# Side-chain swaps in a minibinder against a *Methylorubrum extorquens* protein

The target was the putative (5-formylfuran-3-yl)methyl phosphate synthase of *Methylorubrum extorquens*.

Target sequence: MSDIVSISSARPRLLVSVRGPDEALTALRAGADLIDAKDPERGALGALPPETVRAIVAGVGGRAVTSAVAGDGTGREIAAAIATIAATGVDFIKIAVGGADDAALAEAAAQAPGRVIGVLFAEDDVAEDGPARLAAAGFVGAMIDTRGKSGTTLTSLMAAPQLAAFVAGCRTHGLMSGLAGSLGLGDIPVLARLDPDYLGFRGGLCRASDRRQALDGARVAQAVEAMRAGPRADAA

Starting binder sequence: SDEDVQYLIEMINELMDEAQDLVERAEKLIRSGNPEEAEYLAENATRLIELIQISIQWADKLAEKGDPELAEKLQEYIDRATEILTELQEALSKLKEILEKQ

Co-folded model of the target and the binder:
């Protein structure tokens, strides 16, 4: 019943997904708060090879929080993937949690206690009790992301009250919260008012706004500036 | 389980060791005033503060779910981590003062 984990300031921190150590350095230099290792070519939640994740961790050198995707498998498959990614030295491990029962969730979280973040996809019916279930299973955090790469965005799939309820649910249950899903710079003022711990980006910060293209340091810097501008005084 | 608690304790101890080392390096740096090293240490301290805070909250949750013996054991580690967290936060504040003077 301590509020110690409420490490978020009044403004969200910037999560940037990167595919290698060069992009990690680009994101770090531009001021990203969390460097997330993710393969944009392997679906919505693609894992990078462990050696690439290690190279990202080494390149960051303790200057930022790190995370890596372990994947969207189930049972022994996801348990082995979590253990493999945990051994790379990242601070947090992300997995997709749709469709898993409570026992499977608990088994996954136990692979790296206090380090596993559950990803819920906006295209799936995000259950109102999702944060409660993940917290009970031993997850450290939860985030919403999107599966689609075809321009469908988080805000087109979920209304602001639904996103606010998710963030509030995470806070109630002591989870770190994140919102992602084809976000662009224009989404920052709106989503920052919901006070998540992190807003997550890749495609909107890449050349041509294409997640498969190189990360653009100037766009990352613009996102950092937008996060630091503070909550909008009163958008309503 | 006892194994999950042992994992948490080892993780907290490692974070506390890193934080103690950083505090010591920051104290030396404050006397010398090197701004590039100050920025690196401030970035590292910011990350460690976040990780330690998260670990303390997770330990609190385990203590609430566990029996009184587990809660007492975890509380000892929470108290030590809180003390180091305070020192780390003070070091970060001083590092930021150095950076602002540049």
């Amino acid at each position: 019943m301590s509020d110690i984990v409420s490490i978020s300031s009044a403004r969200p921190r910037l999560l940037v997904s990167v595919r290698g150590p060069d992009e990690a350095l680009t994101a770090l230099r531009a001021g990203a708060d969390l460097i997330d290792a993710k393969d944009p070519e392997r679906g919505a939640l693609g894992a990078l090879p462990p050696e690439t994740v290690r190279a990202i961790v080494a390149g960051v050198g303790g200057r930022a929080v790190t995370s890596a995707v372990a994947g969207d498998g189930t049972g022994r498959e996801i348990a082995a993937a979590i253990a493999t990614i945990a051994a790379t030295g990242v601070d947090f491990i992300k997995i997709a949690v749709g469709g898993a029962d409570d026992a499977a969730l608990a088994e996954a979280a136990a692979q790296a206690p206090g380090r596993v973040i559950g990803v819920l996809f906006a295209e799936d019916d995000v259950a109102e009790d999702g944060p409660a279930r993940l917290a009970a299973a031993g997850f450290v955090g939860a985030m919403i992301d999107t599966r689609g790469k075809s321009g469908t965005t988080l805000t087109s799939l979920m209304a602001a009250p639904q996103l606010a309820a998710f963030v509030a649910g995470c806070r109630t249950h002591g989870l770190m919260s994140g919102l992602a899903g084809s976000l662009g710079l224009g989404d920052i003022p709106v989503l920052a008012r919901l006070d998540p711990d992190y807003l997550g980006f890749r495609g909107g910060l890449c050349r041509a706004s294409d997640r498969r293209q190189a990360l653009d340091g100037a766009r990352v810097a613009q996102a950092v500036e937008a996060m630091r501008a503070g909550p909008r005084a009163d958008a309503a | 389980s006892d194994e999950d608690v042992q994992y948490l304790i080892e993780m907290i101890n490692e974070l506390m060791d890193e934080a103690q080392d950083l505090v010591e390096r920051a104290e030396k740096l404050i006397r010398s005033g090197n701004p590039e090293e100050a920025e690196y240490l401030a970035e590292n301290a910011t990350r460690l503060i976040e990780l330690i805070q998260i670990s303390i909250q997770w330990a609190d949750k385990l203590a609430e779910k566990g029996d009184p013996e587990l809660a007492e054991k975890l509380q000892e580690y929470i108290d030590r981590a809180t003390e180091i967290l305070t020192e780390l936060q003070e070091a970060l504040s001083k590092l930021k003062e150095i950076l602002e003077k540049q």

All structures and binding effects were predicted rather than measured, and they may be mistaken.

## 1. Positions 53 and 54

The candidate with histidine in place of Gln53 and phenylalanine in place of Ile54 was predicted to bind far less tightly than the starting binder, which remained the baseline. On the binder's second helix, Gln53 had rested against the target's Ile4 and Ile7, and Ile54 against the target's Phe92 and Met176. The candidate could not be placed reliably. A phenyl ring may have been too bulky for that hydrophobic site, although neither swap was tested alone.

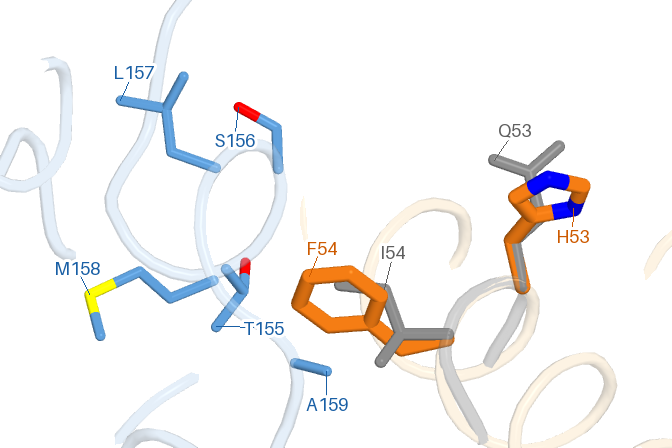
Phenylalanine in place of Ile54 and histidine in place of Gln53, with the baseline overlaid on the candidate's pose, showing old side chains in gray, new ones in orange and target residues Thr155 to Ala159 in blue. These views use one predicted model apiece and draw its polar contacts as dashes; some don't hold up in repeat predictions, and the text doesn't count them.

## 2. Positions 53 and 90

Bearing arginine in place of Gln53 and aspartate in place of Glu90, the binder was predicted to bind slightly more strongly, and it became the baseline. Arg53 only grazed the target's Ile7, and position 90, on the third helix, made no lasting contact in either form. The binder's Glu50 also lost its hydrogen bond to the target's Tyr198, so the contacts did not explain the gain.

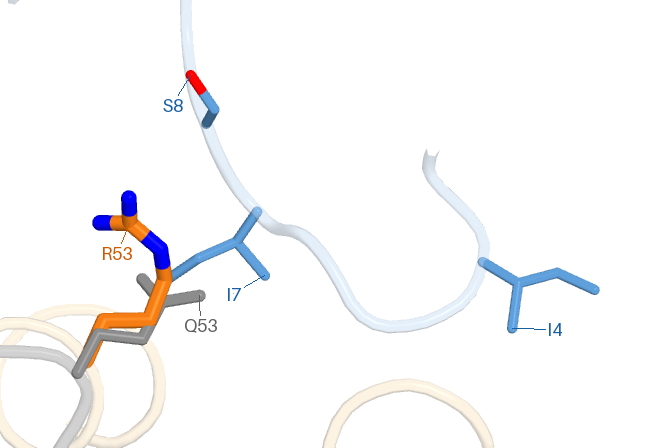
Arginine in place of Gln53, with target residues Ile4, Ile7 and Ser8.

## 3. Positions 11, 47 and 54

Glutamine in place of Met11, phenylalanine in place of Arg47 and glutamate in place of Ile54 amounted to a large predicted downgrade, and none was kept. In the baseline, Met11 on the first helix had touched the target's Arg115, Arg47 had formed a salt bridge with the target's Asp91, and Ile54 had met the target's Phe92. No dependable pose remained. Losing the charge pair or putting a carboxylate on a hydrophobic surface could each have been costly.

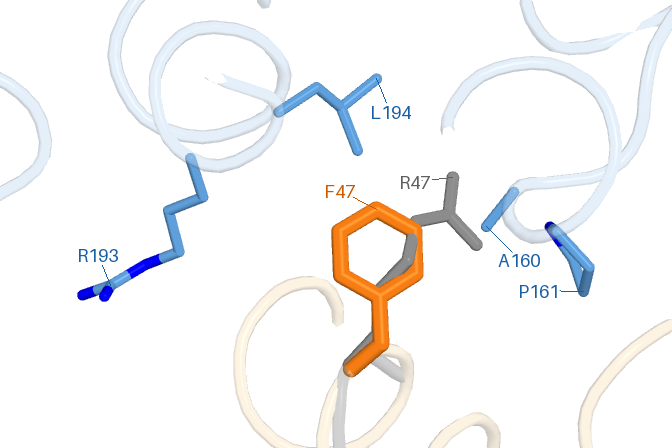
Phenylalanine in place of Arg47, with the baseline overlaid and target residues Ala160, Pro161, Arg193 and Leu194.

## 4. Position 47

Histidine in place of Arg47 greatly weakened predicted binding and was discarded. Besides pairing with the target's Asp91, the arginine had lain along target residues Gly62, Ala64 and Val65, donating a hydrogen bond to the Ala64 backbone. Histidine, shorter and mostly uncharged, probably could not sustain these interactions, and the binder's placement became uncertain.

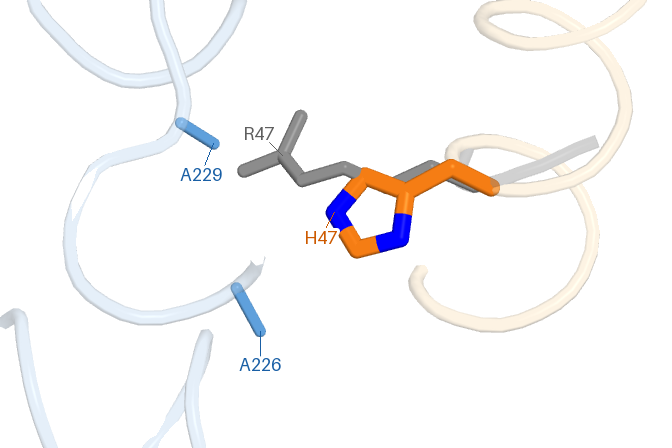
Histidine in place of Arg47, with the baseline overlaid and target residues Ala226 and Ala229.

## 5. Positions 11, 44 and 49

In the calculations, glutamate in place of Met11, serine in place of Asn44 and tryptophan in place of Ile49 together appeared neutral, and the baseline stood. The pose, however, changed. Position 11 left the target's Arg115 for a salt bridge with its Arg193. Whereas Asn44 had brushed the target's Gly61 to Arg63, Ser44 hydrogen-bonded to the target backbone at Gly186. Position 49 made no steady contact before or after. The similar outcome therefore said little about tolerance at the original site.

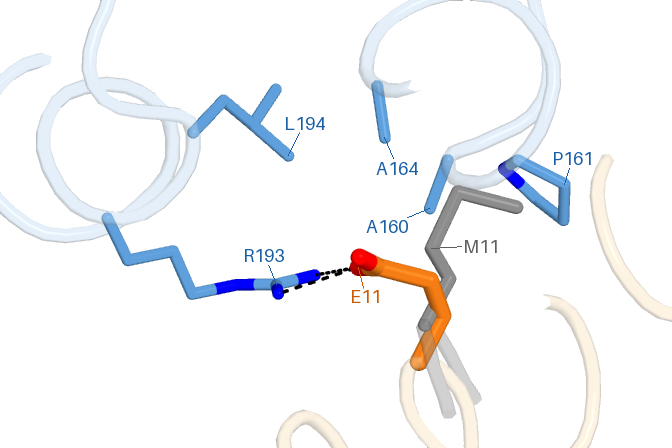
Glutamate in place of Met11, with the baseline overlaid and target residues including Arg193 and Leu194.

## 6. Position 54

According to the model, leucine in place of Ile54 probably lowered affinity sharply, and it was not retained. Isoleucine had sat against the target's Phe92, but its isomer yielded no trustworthy pose. Because the two share size and hydrophobicity, the result suggested that side-chain shape mattered here.

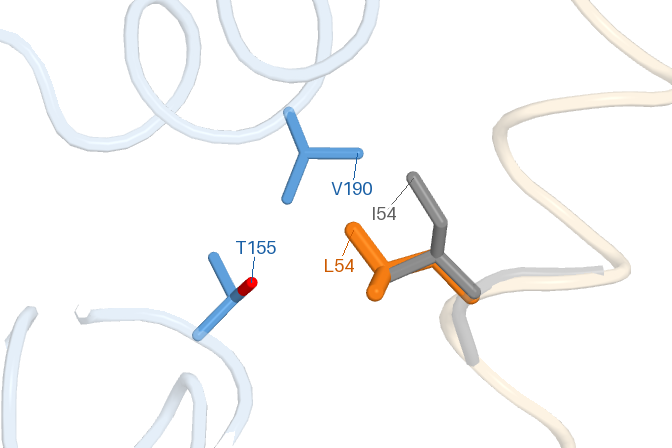
Leucine in place of Ile54, with the baseline overlaid and target residues Thr155 and Val190.

## 7. Position 58

The candidate with asparagine in place of Trp58 was predicted to bind about as tightly as the baseline, which was kept. Late in the second helix, the indole had covered the target's Gly114 and Gly138, whereas asparagine only skimmed its Gly114 and Val140. Changes elsewhere may have balanced out: the binder's Glu50 traded a salt bridge with the target's Arg13 for a hydrogen bond to its Tyr198, and the binder gained contact with the target's Ile4.

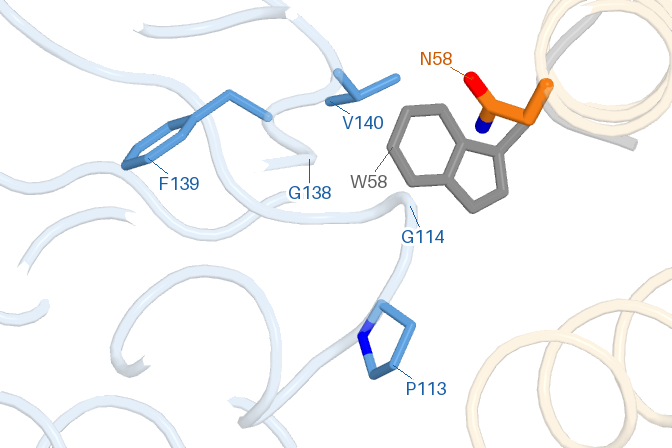
Asparagine in place of Trp58, with target residues including Gly114, Gly138 and Val140.

## 8. Positions 11, 44 and 58

With leucine in place of Met11, glutamate in place of Asn44 and tyrosine in place of Trp58, the binder was predicted to bind far more strongly, and all three swaps entered the baseline. Leu11 preserved the contact with the target's Arg115, and Glu44 settled against the target's oppositely charged Arg63. Tyr58 spanned two target loops, touching Pro113, Gly114, Gly138 and Val140 and hydrogen-bonding to the Gly138 backbone. A ring tipped with a hydroxyl plausibly suited this mix of nonpolar surface and exposed backbone, but the gain could be assigned only to the combination.

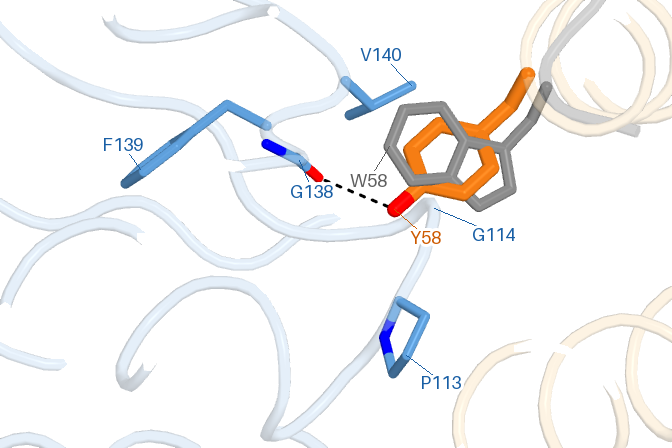
Tyrosine in place of Trp58, with target residues Pro113, Gly114 and Gly138 to Val140.

## 9. Positions 50 and 61

Phenylalanine in place of Glu50 and histidine in place of Lys61 made a neutral pair for predicted binding and were not adopted. Glu50 had made polar bonds to the target's Arg13 and Tyr198; the ring instead nestled among target residues Arg13, Leu34, Val65, Phe92 and Met176. His61 hydrogen-bonded to the backbone of the target's His173, which lysine had scarcely reached. The new packing may have offset the lost polar bonds and other contacts, including that of the binder's Glu44 with the target's Arg63.

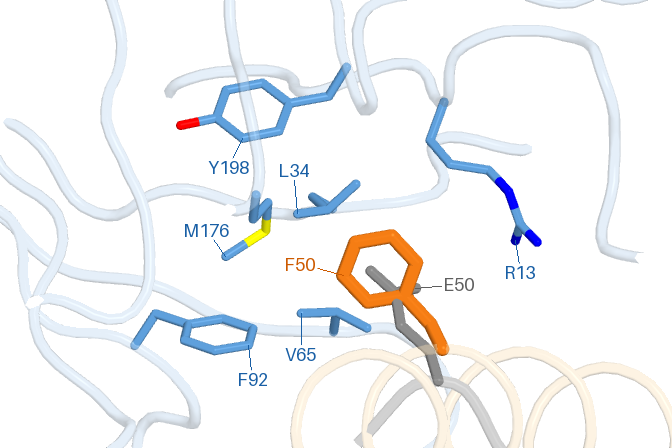
Phenylalanine in place of Glu50, with target residues including Arg13, Phe92, Met176 and Tyr198.

## 10. Positions 51 and 61

Tyrosine in place of Leu51, together with serine in place of Lys61, severely weakened computed binding, and both were dropped. Leu51 had fitted against the target's Val65, Asp91 and Phe92, while Lys61 had been marginal. Crowding by the larger tyrosine thus seemed the likelier reason that no convincing pose emerged, though the swaps were not separated.

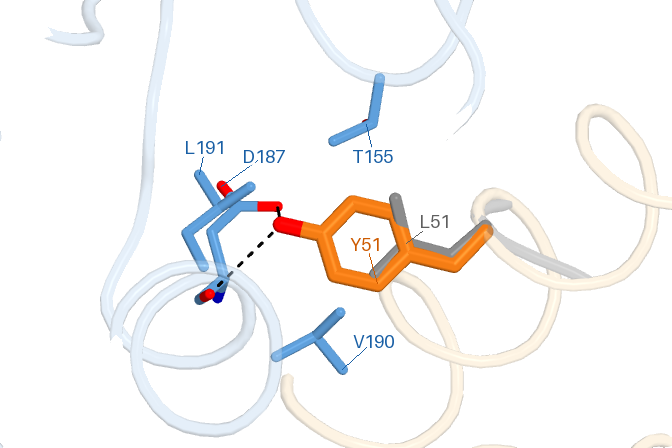
Tyrosine in place of Leu51, with the baseline overlaid and target residues Thr155, Asp187, Val190 and Leu191.

## 11. Positions 57 and 61

In the predictions, lysine in place of Gln57 and arginine in place of Lys61 appeared to boost binding, and this candidate became the baseline. Lys57 stayed against the target's Gly174 but lost glutamine's backbone hydrogen bond. Where Lys61 had made only glancing contact, Arg61 hydrogen-bonded to the target backbone at Ala135, Phe139 and Gly174. A guanidinium group can engage several carbonyls at once, which may have contributed to the pair's advantage.

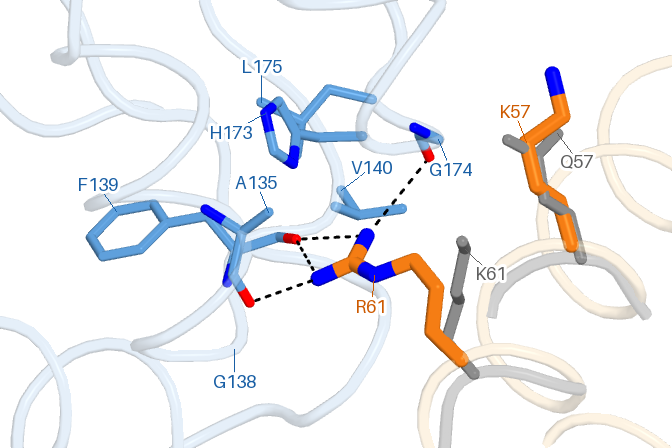
Arginine in place of Lys61 and lysine in place of Gln57, with target residues including Ala135, Phe139 and Gly174.

## 12. Positions 44 and 89

As modelled, threonine in place of Glu44 and leucine in place of Gln89 probably reduced affinity greatly, and neither was kept. The binder adopted another pose, with position 44 leaving the target's Arg63 for its Gly186 and Pro189. On the third helix, position 89 lost a faint contact with the target's Ile4. Like serine earlier, Thr44 hydrogen-bonded to the target's Gly186 backbone, hinting that a small hydroxyl side chain here might encourage a different placement.

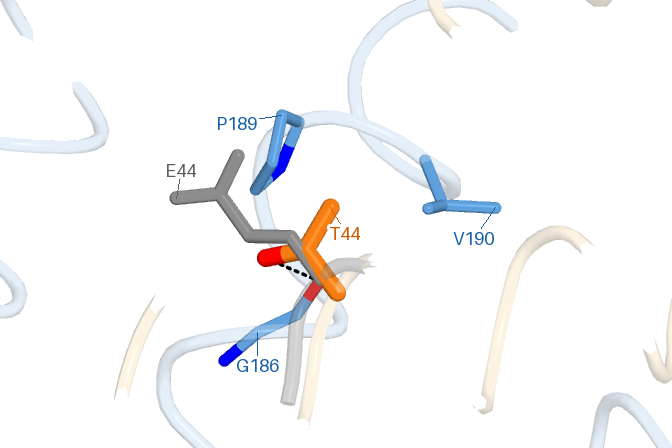
Threonine in place of Glu44, with the baseline overlaid and target residues Gly186, Pro189 and Val190.

## 13. Positions 7, 46 and 51

The candidate with isoleucine in place of Tyr7, leucine in place of Thr46 and lysine in place of Leu51 was predicted to bind far less tightly and was set aside. Tyr7, on the first helix, had lain on the target's Ala112, Pro113 and Arg115, hydrogen-bonding to the last; isoleucine kept only the proline contact. Position 46 exchanged a light touch on the target's Arg13 for packing against its Ile7 to Ser9. Lys51 formed a salt bridge with the target's Asp91 but gave up its Val65 and Phe92, perhaps a poor return for the lost hydrophobic packing.

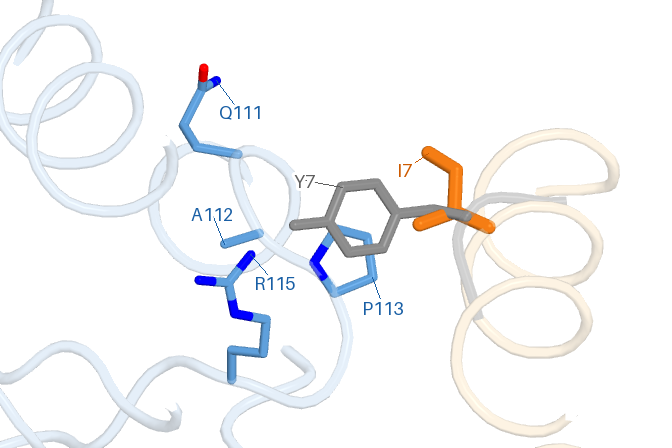
Isoleucine in place of Tyr7, with target residues Gln111, Ala112, Pro113 and Arg115.

## 14. Position 7

Carrying methionine in place of Tyr7, the binder was expected to bind with essentially unchanged strength, and the baseline was retained. Methionine also kept only the contact with the target's Pro113, while the binder's Ile49 and Arg53 gained contacts with the target's Val5. Tyrosine therefore seemed replaceable, suggesting that its loss alone did not explain the preceding decline.

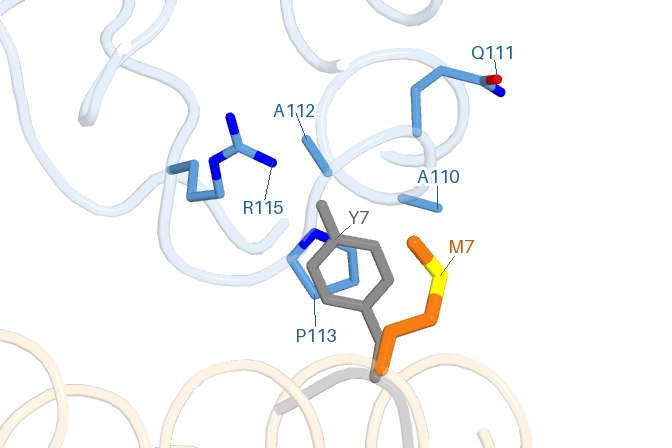
Methionine in place of Tyr7, with target residues Ala110 to Pro113 and Arg115.

## What the predictions favored

Candidate 11 was the best overall and was predicted to bind far better than the starting binder. It carried Leu11, Glu44, Arg53, Lys57, Tyr58, Arg61 and Asp90.

Final binder sequence: SDEDVQYLIELINELMDEAQDLVERAEKLIRSGNPEEAEYLAEEATRLIELIRISIKYADRLAEKGDPELAEKLQEYIDRATEILTELQDALSKLKEILEKQ

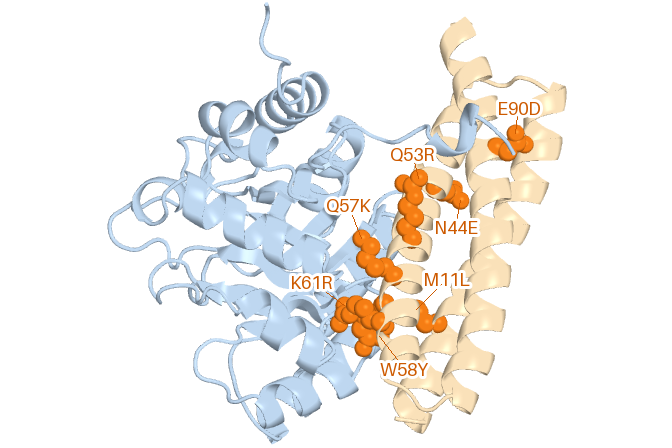
The final complex, with the target in pale blue, the binder in pale orange and side chains that differ from the start as orange spheres.

The predictions favored an interface carried by the binder's second helix. At its center, they favored arginine at 47 for the target's Asp91, with leucine at 51 and isoleucine at 54 on the hydrophobic surface around the target's Phe92. Toward one end, acidic residues at 43 and 44 faced the target's Arg63. Toward the other, tyrosine at 58 and arginine at 61, each introduced alongside other swaps, hydrogen-bonded to the backbone of target loops. Binder positions 7, 50 and 58 tolerated quite different side chains.

The predictions argued most directly against histidine at 47 and even the conservative leucine at 54. On the less certain evidence of combined swaps, they also disfavored aromatic or charged residues at 51 and 54, and suggested caution with serine or threonine at 44, both of which accompanied a changed pose.